The target is aconitate hydratase from Lysinibacillus.

Target sequence: MISFEQRRLLHKFVVYDMAVQSLQRDYKVIENLKMSKVYLPILDKLLDDISQECYNAKRLLAKDKIRVVKWEKKCEYFSDLTVATAGEDLVLTYANQALKTQVEKLLLSHQNK

Starting nanobody, numbered sequentially along the chain: EVQLVESGGGLVQPGGSLRLSCAASGFTLSDYYESWVRQAPGKGLEWVAVISSDSGSTDYVDSVKGRFTISRDNAKKSLYLQMNSLRAEDTAVYYCARHNDEDDPYATIEYWVRGQGTLVTVSS

Predicted structure:
């Protein structure tokens, strides 16, 4: 069992970690485009900003003995996240599309920085 | 106001069948993906079945595949779960839930709009 504040921080980490992974995949696509010199600095800035927040959340979670163990796709619509805690492991069922929407909102909010 | 009301639960022996119903109001049922989720005593919510907005696609958690069938009647604004070959581990409160594409605080199924639930008890 984890506190309300720990649950909020865990979710922040999940969303930011997914954003980092998405940016890394997009980077590989964009670096091969003819106009890559225009696009890559934008992605670099986003990736730097979001990675810093991701690492900070991970570090704070680790102080409370909370870490993500595995991510397991259950079907097209749902995935299970297994989280180790100071107590028993937690299994959280994520709605894949709802999580994707939150990651998109995060990325859009950072474009104004 | 969006409402979902589950019914059809009860006590049944292993191997038995039940049909759950969900009455939807306050929204257009055909605009949304709908699911059945369940909560066993002392456990978190588990997704069970999903049906697409156009009813063209369904999917199930592995433990119920071949035994449970989700369906929808948009004219009656109703969602159904036919449960066959019931097992003790199917004992839970069952909820129908509308997939939420708006701000879900944690993108986990416990925050979806759902009803009060209907209790299914599978026991000898």
């Amino acid at each position: 069992m984890i506190s309300f504040e720990q649950r909020r921080l865990l979710h922040k980490f999940v969303v930011y970690d997914m954003a980092v992974q998405s940016l890394q995949r997009d980077y590989k696509v964009i670096e091969n485009l003819k106009m890559s010199k225009v696009y890559l600095p934008i992605l670099d800035k986003l990736l730097d900003d979001i990675s810093q927040e991701c690492y900070n959340a991970k570090r704070l979670l680790a102080k409370d003995k909370i870490r993500v163990v595995k991510w397991e796709k259950k079907c097209e619509y749902f995935s299970d996240l297994t989280v180790a805690t100071a107590g028993e492991d937690l299994v959280l069922t994520y709605a894949n599309q709802a999580l994707k929407t939150q990651v998109e909102k995060l990325l859009l909010s950072h474009q104004n920085k | 106001e969006v409402q979902l009301v589950e019914s059809g639960g009860g006590l049944v022996q292993p191997g038995g069948s039940l049909r759950l119903s969900c009455a939807a109001s306050g929204f257009t049922l055909s605009d949304y993906y709908e699911s059945w989720v369940r909560q066993a005593p002392g456990k978190g919510l588990e997704w069970v079945a999903v049906i697409s907005s156009d009813s063209g696609s369904t999917d199930y958690v592995d433990s119920v595949k071949g035994r449970f069938t989700i369906s929808r009647d948009n004219a009656k604004k109703s969602l159904y779960l036919q449960m066959n070959s019931l097992r003790a581990e199917d004992t839970a409160v069952y909820y129908c839930a509308r997939h939420n594409d708006e701000d879900d605080p944690y993108a986990t199924i416990e925050y979806w709009v759902r009803g009060q639930g209907t209790l299914v008890t599978v026991s000898s």

All structures and all judgments of stronger or weaker binding are computed, not measured.

The first candidate changes binder isoleucine 109 to glutamate, and the model suggests that this impairs binding. Neither it nor the starting design adopts a reliable pose, so no contact explains why an acid fares worse than a hydrophobic side chain at this CDR3 position. The starting design remains the incumbent, the best design so far.

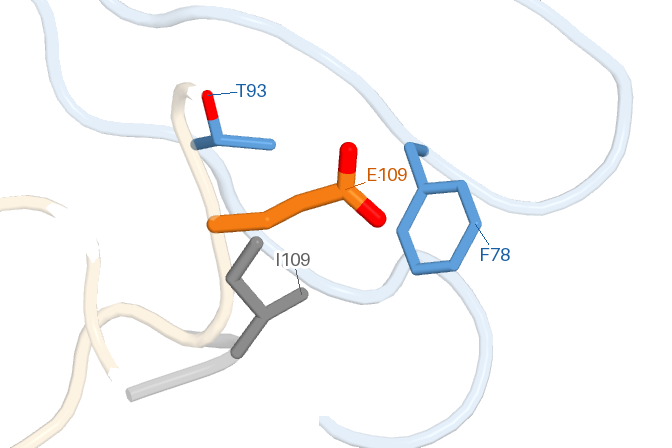
Isoleucine 109 to glutamate is shown with the old side chain in gray, the new one in orange, and target Phe78 and Thr93 in blue. Only one of the repeated predictions is pictured each time, with dashes for its possible hydrogen bonds; the text counts only contacts that most of the models share.

Aspartate 104 to proline, alanine 107 to phenylalanine and threonine 108 to serine, when placed in the incumbent, shift predicted binding unfavorably. Within CDR3, they remove a charge, restrict the backbone, add a large ring and trim a methyl group. The pose stays uncertain, and their effects cannot be separated.

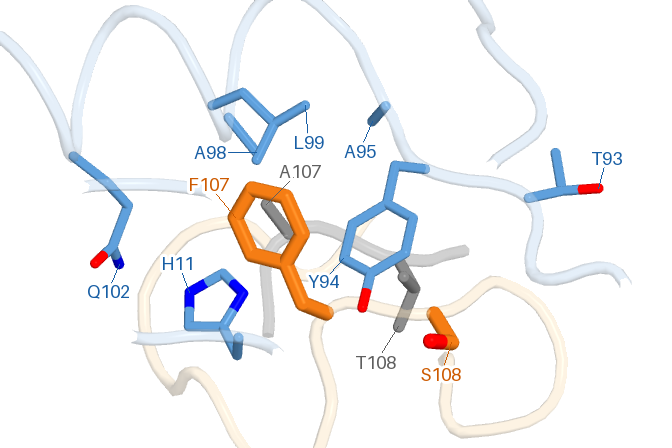
Alanine 107 to phenylalanine and threonine 108 to serine appear with target residues including Thr93, Tyr94, Ala98 and Leu99.

In the candidate combining serine 35 to arginine, valine 50 to alanine and alanine 107 to leucine, modeled binding is weaker than in the incumbent. CDR1 gains a long cationic side chain, CDR2 loses hydrophobic bulk and CDR3 gains some. Without a dependable placement on the target, the cause remains open.

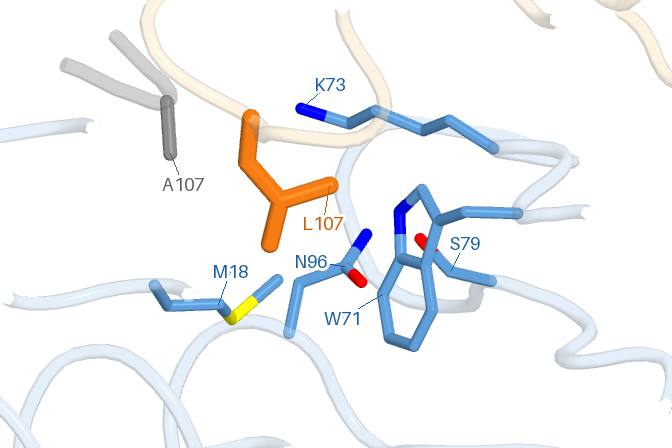
Alanine 107 to leucine, with the old binder laid onto the new pose, is drawn with target Met18, Trp71, Lys73, Ser79 and Asn96.

With histidine 99 to methionine and isoleucine 109 to tyrosine, the computed interface is worse than the incumbent's. These CDR3 changes exchange a polar ring for a flexible nonpolar chain, and an aliphatic branch for a phenol. The binder still finds no convincing position from which to read contacts.

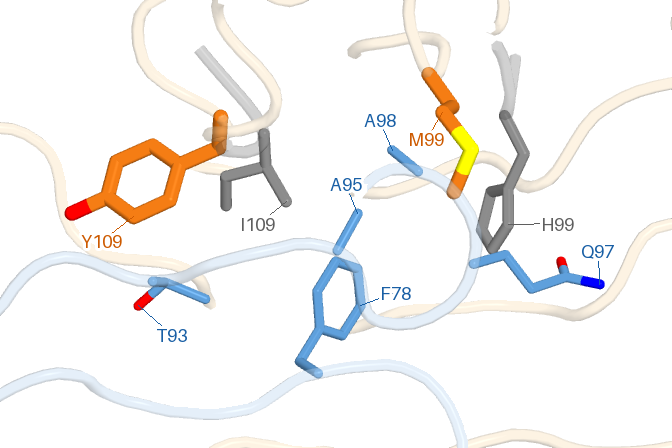
Histidine 99 to methionine and isoleucine 109 to tyrosine appear with target Phe78, Thr93, Ala95, Gln97 and Ala98.

With tyrosine 106 to glycine, threonine 108 to aspartate and isoleucine 109 to leucine in place, the binder is expected to bind less well. Glycine removes an aromatic surface and may loosen CDR3, while aspartate adds charge to an already acidic loop. Either could be costly, but the pose is too uncertain to tell.

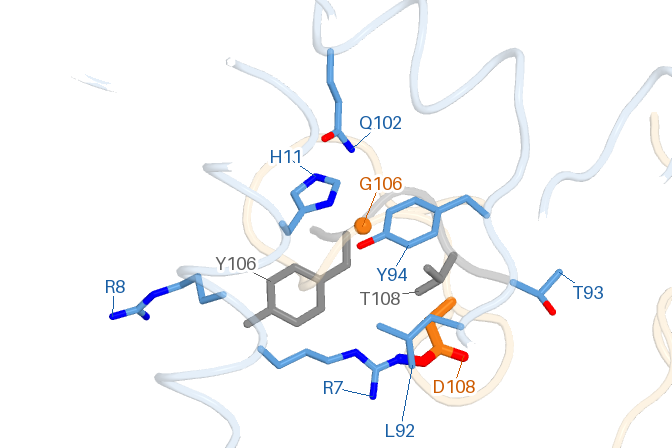
Tyrosine 106 to glycine and threonine 108 to aspartate are drawn with target residues including Arg7, Arg8, His11 and Tyr94.

Carrying serine 35 to valine alone, the binder is predicted to bind better than the incumbent. A credible pose emerges, in which Val35 of CDR1 rests against Phe78 on a target strand. Replacing a small hydroxyl-bearing side chain with a nonpolar branch probably gives that ring a more suitable partner.

In this pose, the binder's CDR3 pairs its backbone with target Thr93 and Ala95 and reaches the target helix bearing Arg7, Arg8 and His11. Because the change is isolated, the gain belongs to Val35, and this candidate becomes the incumbent.

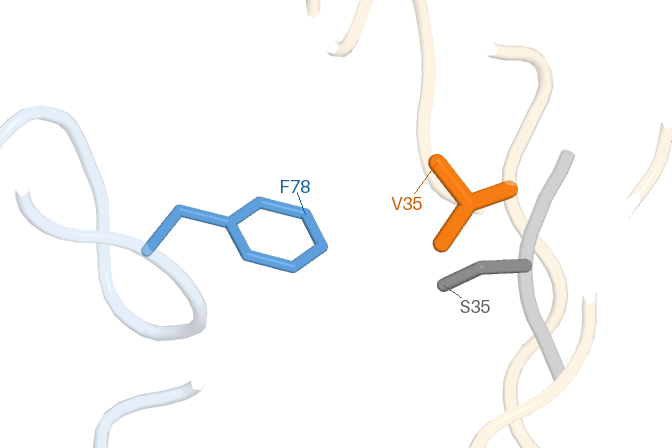
Serine 35 to valine is shown beside target Phe78.

Modeled next are valine 35 to serine, tyrosine 106 to phenylalanine and isoleucine 109 to leucine, which together appear to impair binding. In the incumbent, binder Val35 and Ile109 both touch target Phe78, while binder Tyr106 lies against target Arg7, Arg8 and His11. The candidate has no reliable pose. The return to serine is the likeliest cause, since it undoes the change that established one, so the result says little about its two conservative companions.

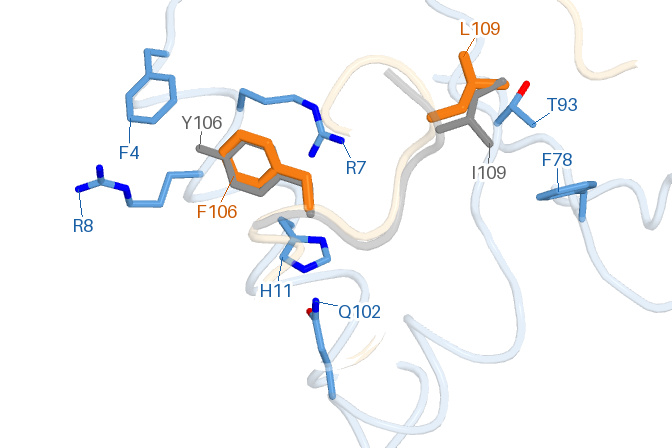
Tyrosine 106 to phenylalanine and isoleucine 109 to leucine appear with target residues including Phe4, Arg7, His11 and Phe78.

Aspartate 103 to glutamine, proline 105 to asparagine and alanine 107 to phenylalanine, introduced into the incumbent, shift computed binding sharply for the worse. The pose becomes uncertain. Beforehand, binder Asp103 forms a salt bridge with target Lys105, and the binder's Pro105 backbone hydrogen-bonds to target His11. Binder Ala107 nestles among target Tyr94, Ala98 and Leu99 while pairing backbones with target Ala95. Lost charge, a looser loop and a ring too large for alanine's niche are all plausible causes.

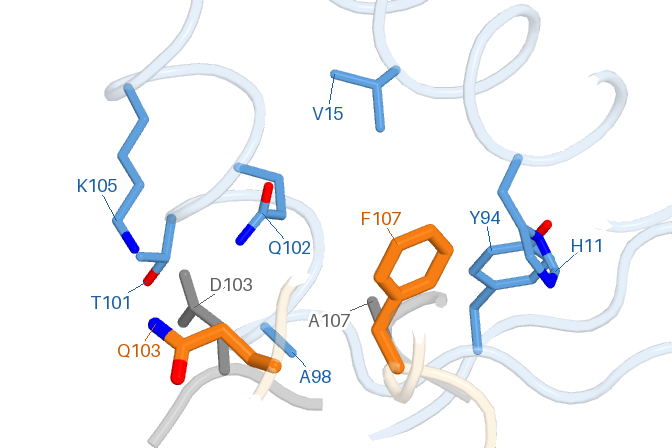
Alanine 107 to phenylalanine and aspartate 103 to glutamine are drawn with target residues including His11, Tyr94, Ala98 and Lys105.

In the candidate with threonine 108 to aspartate and isoleucine 109 to leucine, predicted binding is far weaker than in the incumbent. There, binder Thr108 hydrogen-bonds to target Arg7 and leans on target Thr93 and Tyr94, while binder Ile109 meets target Phe78 and Thr93. After the changes, the binder cannot be placed with confidence. Aspartate could in principle pair with arginine, but it lacks threonine's methyl group and favors an extended backbone less, which makes it the more probable culprit.

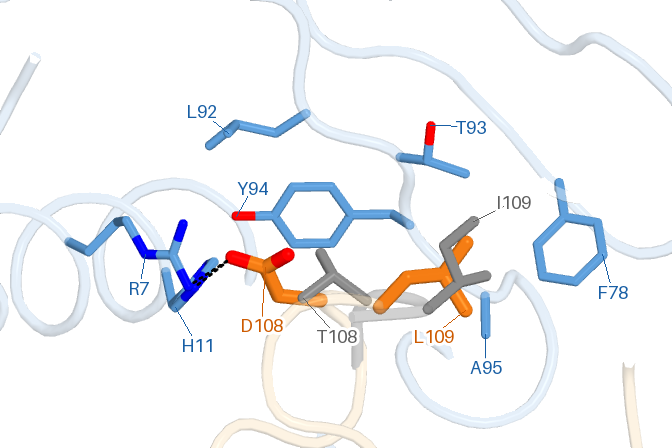
Threonine 108 to aspartate and isoleucine 109 to leucine appear with target residues including Arg7, Phe78, Thr93 and Tyr94.

For tyrosine 33 to isoleucine, proline 105 to tyrosine and isoleucine 109 to leucine, the modeled interface is poorer than the incumbent's. Yet each position keeps its target partners: Tyr77 for position 33 in CDR1, His11 for the backbone at 105, and Phe78 and Thr93 for 109. Binder Ser57 and Tyr106 gain contacts with target Tyr77 and Phe4 respectively, while binder Trp47 and Ala107 lose theirs with target Lys74 and Leu99. This exchange does not clearly explain the decline.

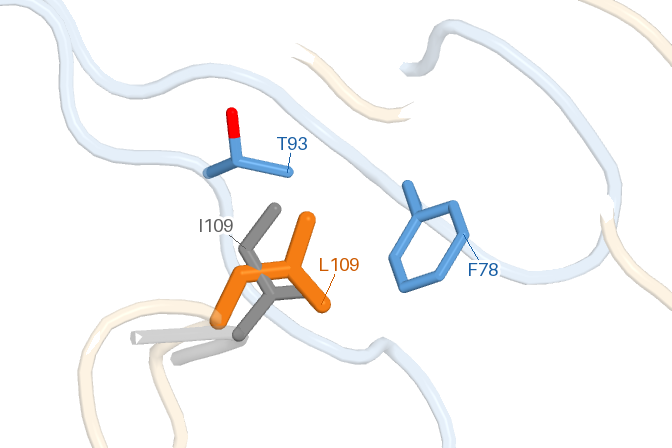
Isoleucine 109 to leucine is shown with target Phe78 and Thr93.

With aspartate 31 to tyrosine, histidine 99 to phenylalanine and tyrosine 106 to phenylalanine in place, the binder is expected to bind better. Binder Phe99 packs against target Ala95 and Ala98, where histidine has no lasting contact. Binder Phe106 keeps the packing with target Arg7, Arg8 and His11 and adds target Phe4, although the backbone hydrogen bond from this position drops out. Position 31 in CDR1 has no stable partner in either form.

Elsewhere, binder Tyr32, Asp59 and Asp101 reach target Gln97, Tyr77 and Thr101 respectively, while binder Trp47 and Ile109 leave target Lys74 and Phe78. Better coverage of nonpolar surface by the two phenyl rings is a reasonable interpretation, though no change is isolated. All three are carried forward.

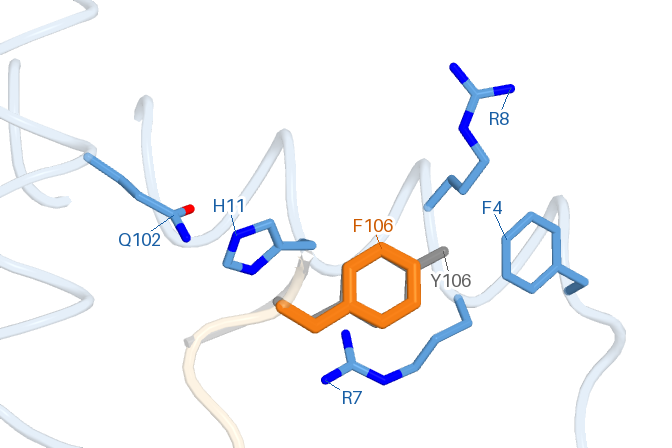
Tyrosine 106 to phenylalanine is drawn with target Phe4, Arg7, Arg8, His11 and Gln102.

Carrying glutamate 34 to aspartate and isoleucine 109 to leucine, the binder binds better than the incumbent in the model. Binder Leu109 retains the packing and backbone pairing with target Thr93 and restores contact with target Phe78. Position 34 in CDR1 makes no persistent contact before or after. Binder Tyr33 and Phe99 also close on target Phe78, as binder Val50 leaves it, and binder Asp59 and Phe99 lose their packing with target Tyr77 and Ala98 respectively.

The gain may reflect a better-fitting cluster around the target's Phe78 ring. Leucine at 109 also appears in several losing candidates, so either its companions there outweigh it or any benefit depends on context, perhaps on Asp34. Both changes enter the incumbent.

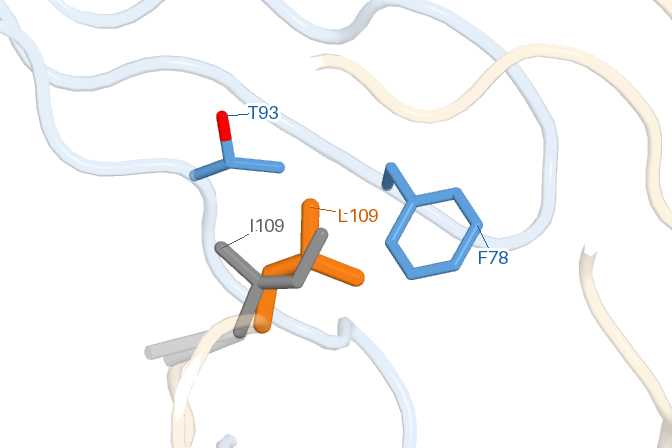
Isoleucine 109 to leucine appears beside target Phe78 and Thr93.

The changes modeled here are aspartate 59 to tryptophan and leucine 109 to histidine, and they appear to impair binding severely. No trustworthy pose remains. Binder Asp59 in CDR2 only grazes target Cys75, whereas binder Leu109 engages both Phe78 and Thr93 of the target. A polar ring is probably a poor substitute for that leucine, although the bulk of tryptophan may also interfere.

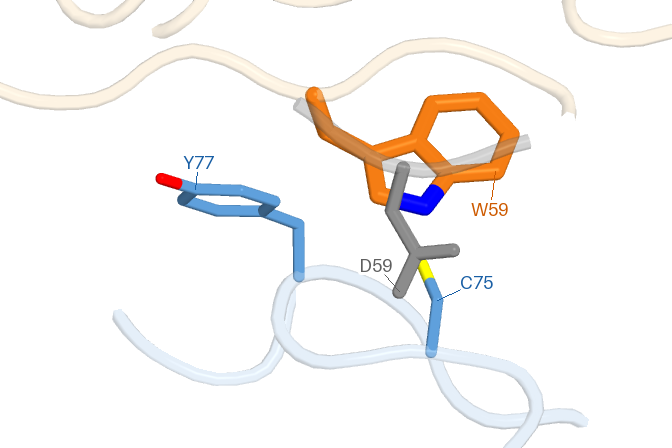
Aspartate 59 to tryptophan is shown with target Cys75 and Tyr77.

Aspartate 104 to tyrosine, phenylalanine 106 to valine and leucine 109 to tyrosine, placed in the incumbent, lower predicted binding greatly. The binder's position again becomes ill defined. Binder Asp104 hydrogen-bonds to target Gln102 through its backbone, which tyrosine could in principle also do. More plausibly, valine is too short to span the target helix from Phe4 to His11, or tyrosine at 109 crowds target Phe78.

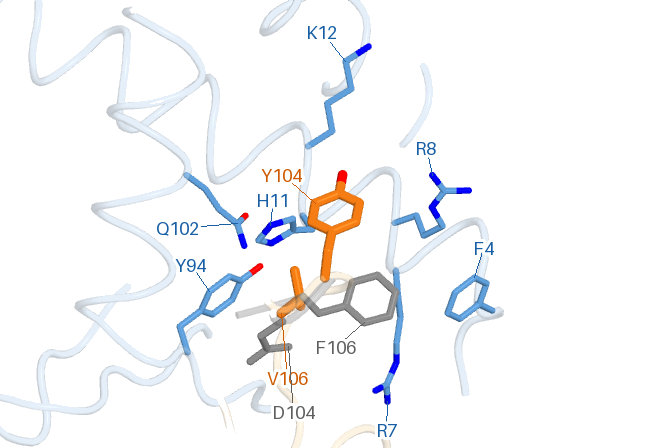
Phenylalanine 106 to valine and aspartate 104 to tyrosine appear with target residues including Phe4, Arg7, His11 and Gln102.

In the candidate with serine 57 to leucine, phenylalanine 99 to tyrosine and phenylalanine 106 to proline, computed binding is much weaker than in the incumbent. In CDR2, Leu57 merely brushes target Tyr77, to which serine makes a hydrogen bond. Binder Tyr99 trades target Phe78 and Ala95 for Gln97 and Ala98, hydrogen-bonding to the latter's backbone. Binder Pro106 gives up target Phe4, Arg7, Arg8 and His11 for glancing contact with Ala98 and Gln102.

Binder Asp104 also loses its bond to target Gln102, and binder Thr108 its packing with target Thr93, though binder Trp112 reaches target Ala95. The pattern suggests a displaced CDR3, possibly because proline both removes the aromatic ring and constrains the backbone.

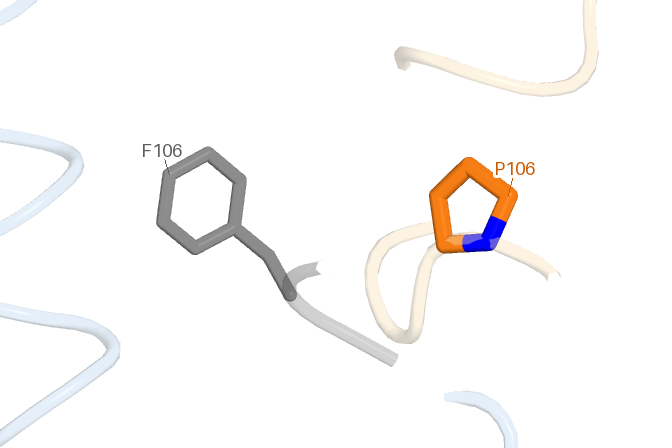
Phenylalanine 106 to proline is shown with the old binder laid onto the new pose and no target residue near enough to draw.

With proline 105 to threonine, phenylalanine 106 to tyrosine and leucine 109 to tyrosine, the predicted interface is far worse than the incumbent's. The original binder residues engage the target's Phe4 to His11 helix and its Phe78 and Thr93, and their replacements yield no dependable pose. Tyrosine at 106 is compatible with a defined pose in an earlier incumbent, so suspicion falls more on the ring at 109 or the threonine at 105.

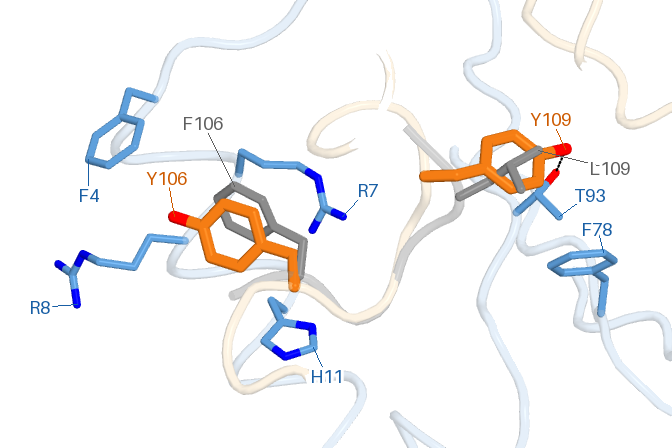
Phenylalanine 106 to tyrosine and leucine 109 to tyrosine are drawn with target Phe4, Arg7, Arg8, His11, Phe78 and Thr93.

The best design overall carries aspartate 31 to tyrosine, glutamate 34 to aspartate, serine 35 to valine, histidine 99 to phenylalanine, tyrosine 106 to phenylalanine and isoleucine 109 to leucine. It is predicted to bind far better than the starting design, with moderate confidence in its interface.

Final sequence: EVQLVESGGGLVQPGGSLRLSCAASGFTLSYYYDVWVRQAPGKGLEWVAVISSDSGSTDYVDSVKGRFTISRDNAKKSLYLQMNSLRAEDTAVYYCARFNDEDDPFATLEYWVRGQGTLVTVSS

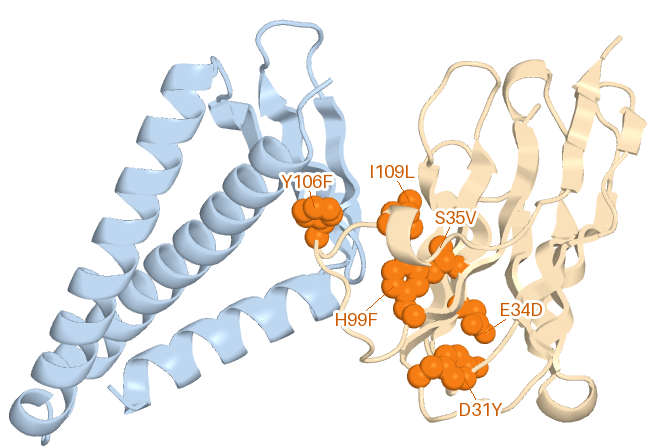
The whole final complex shows the target in pale blue, the binder in pale orange and the side chains that differ from the start as orange spheres.

Against this target, the predictions favor a binder that surrounds target Phe78 with nonpolar and aromatic side chains: Tyr33, Val35, framework Trp47, Phe99 and Leu109. Of these, only Val35 has a benefit shown in isolation. The neighboring target Tyr77 takes packing from binder Tyr33 and Val50 and a hydrogen bond from binder Ser57.

They also favor a CDR3 that pairs its backbone with target Thr93 and Ala95, using a small alanine at 107, threonine at 108 and an aliphatic residue at 109. Binder Phe106 supplies a flat surface for the target helix from Phe4 to His11, and the binder backbone from 104 to 106 hydrogen-bonds to target Gln102 and His11. Acids at binder positions 103 and 110 form salt bridges with target Lys105 and Arg7 respectively.

The predictions disfavor binders with serine or arginine at 35, a nonaromatic residue at 106, bulk at 107, aspartate at 108, or glutamate, histidine or tyrosine at 109. Most of these warnings come from changes made together, so they apply more firmly to those combinations than to any one residue.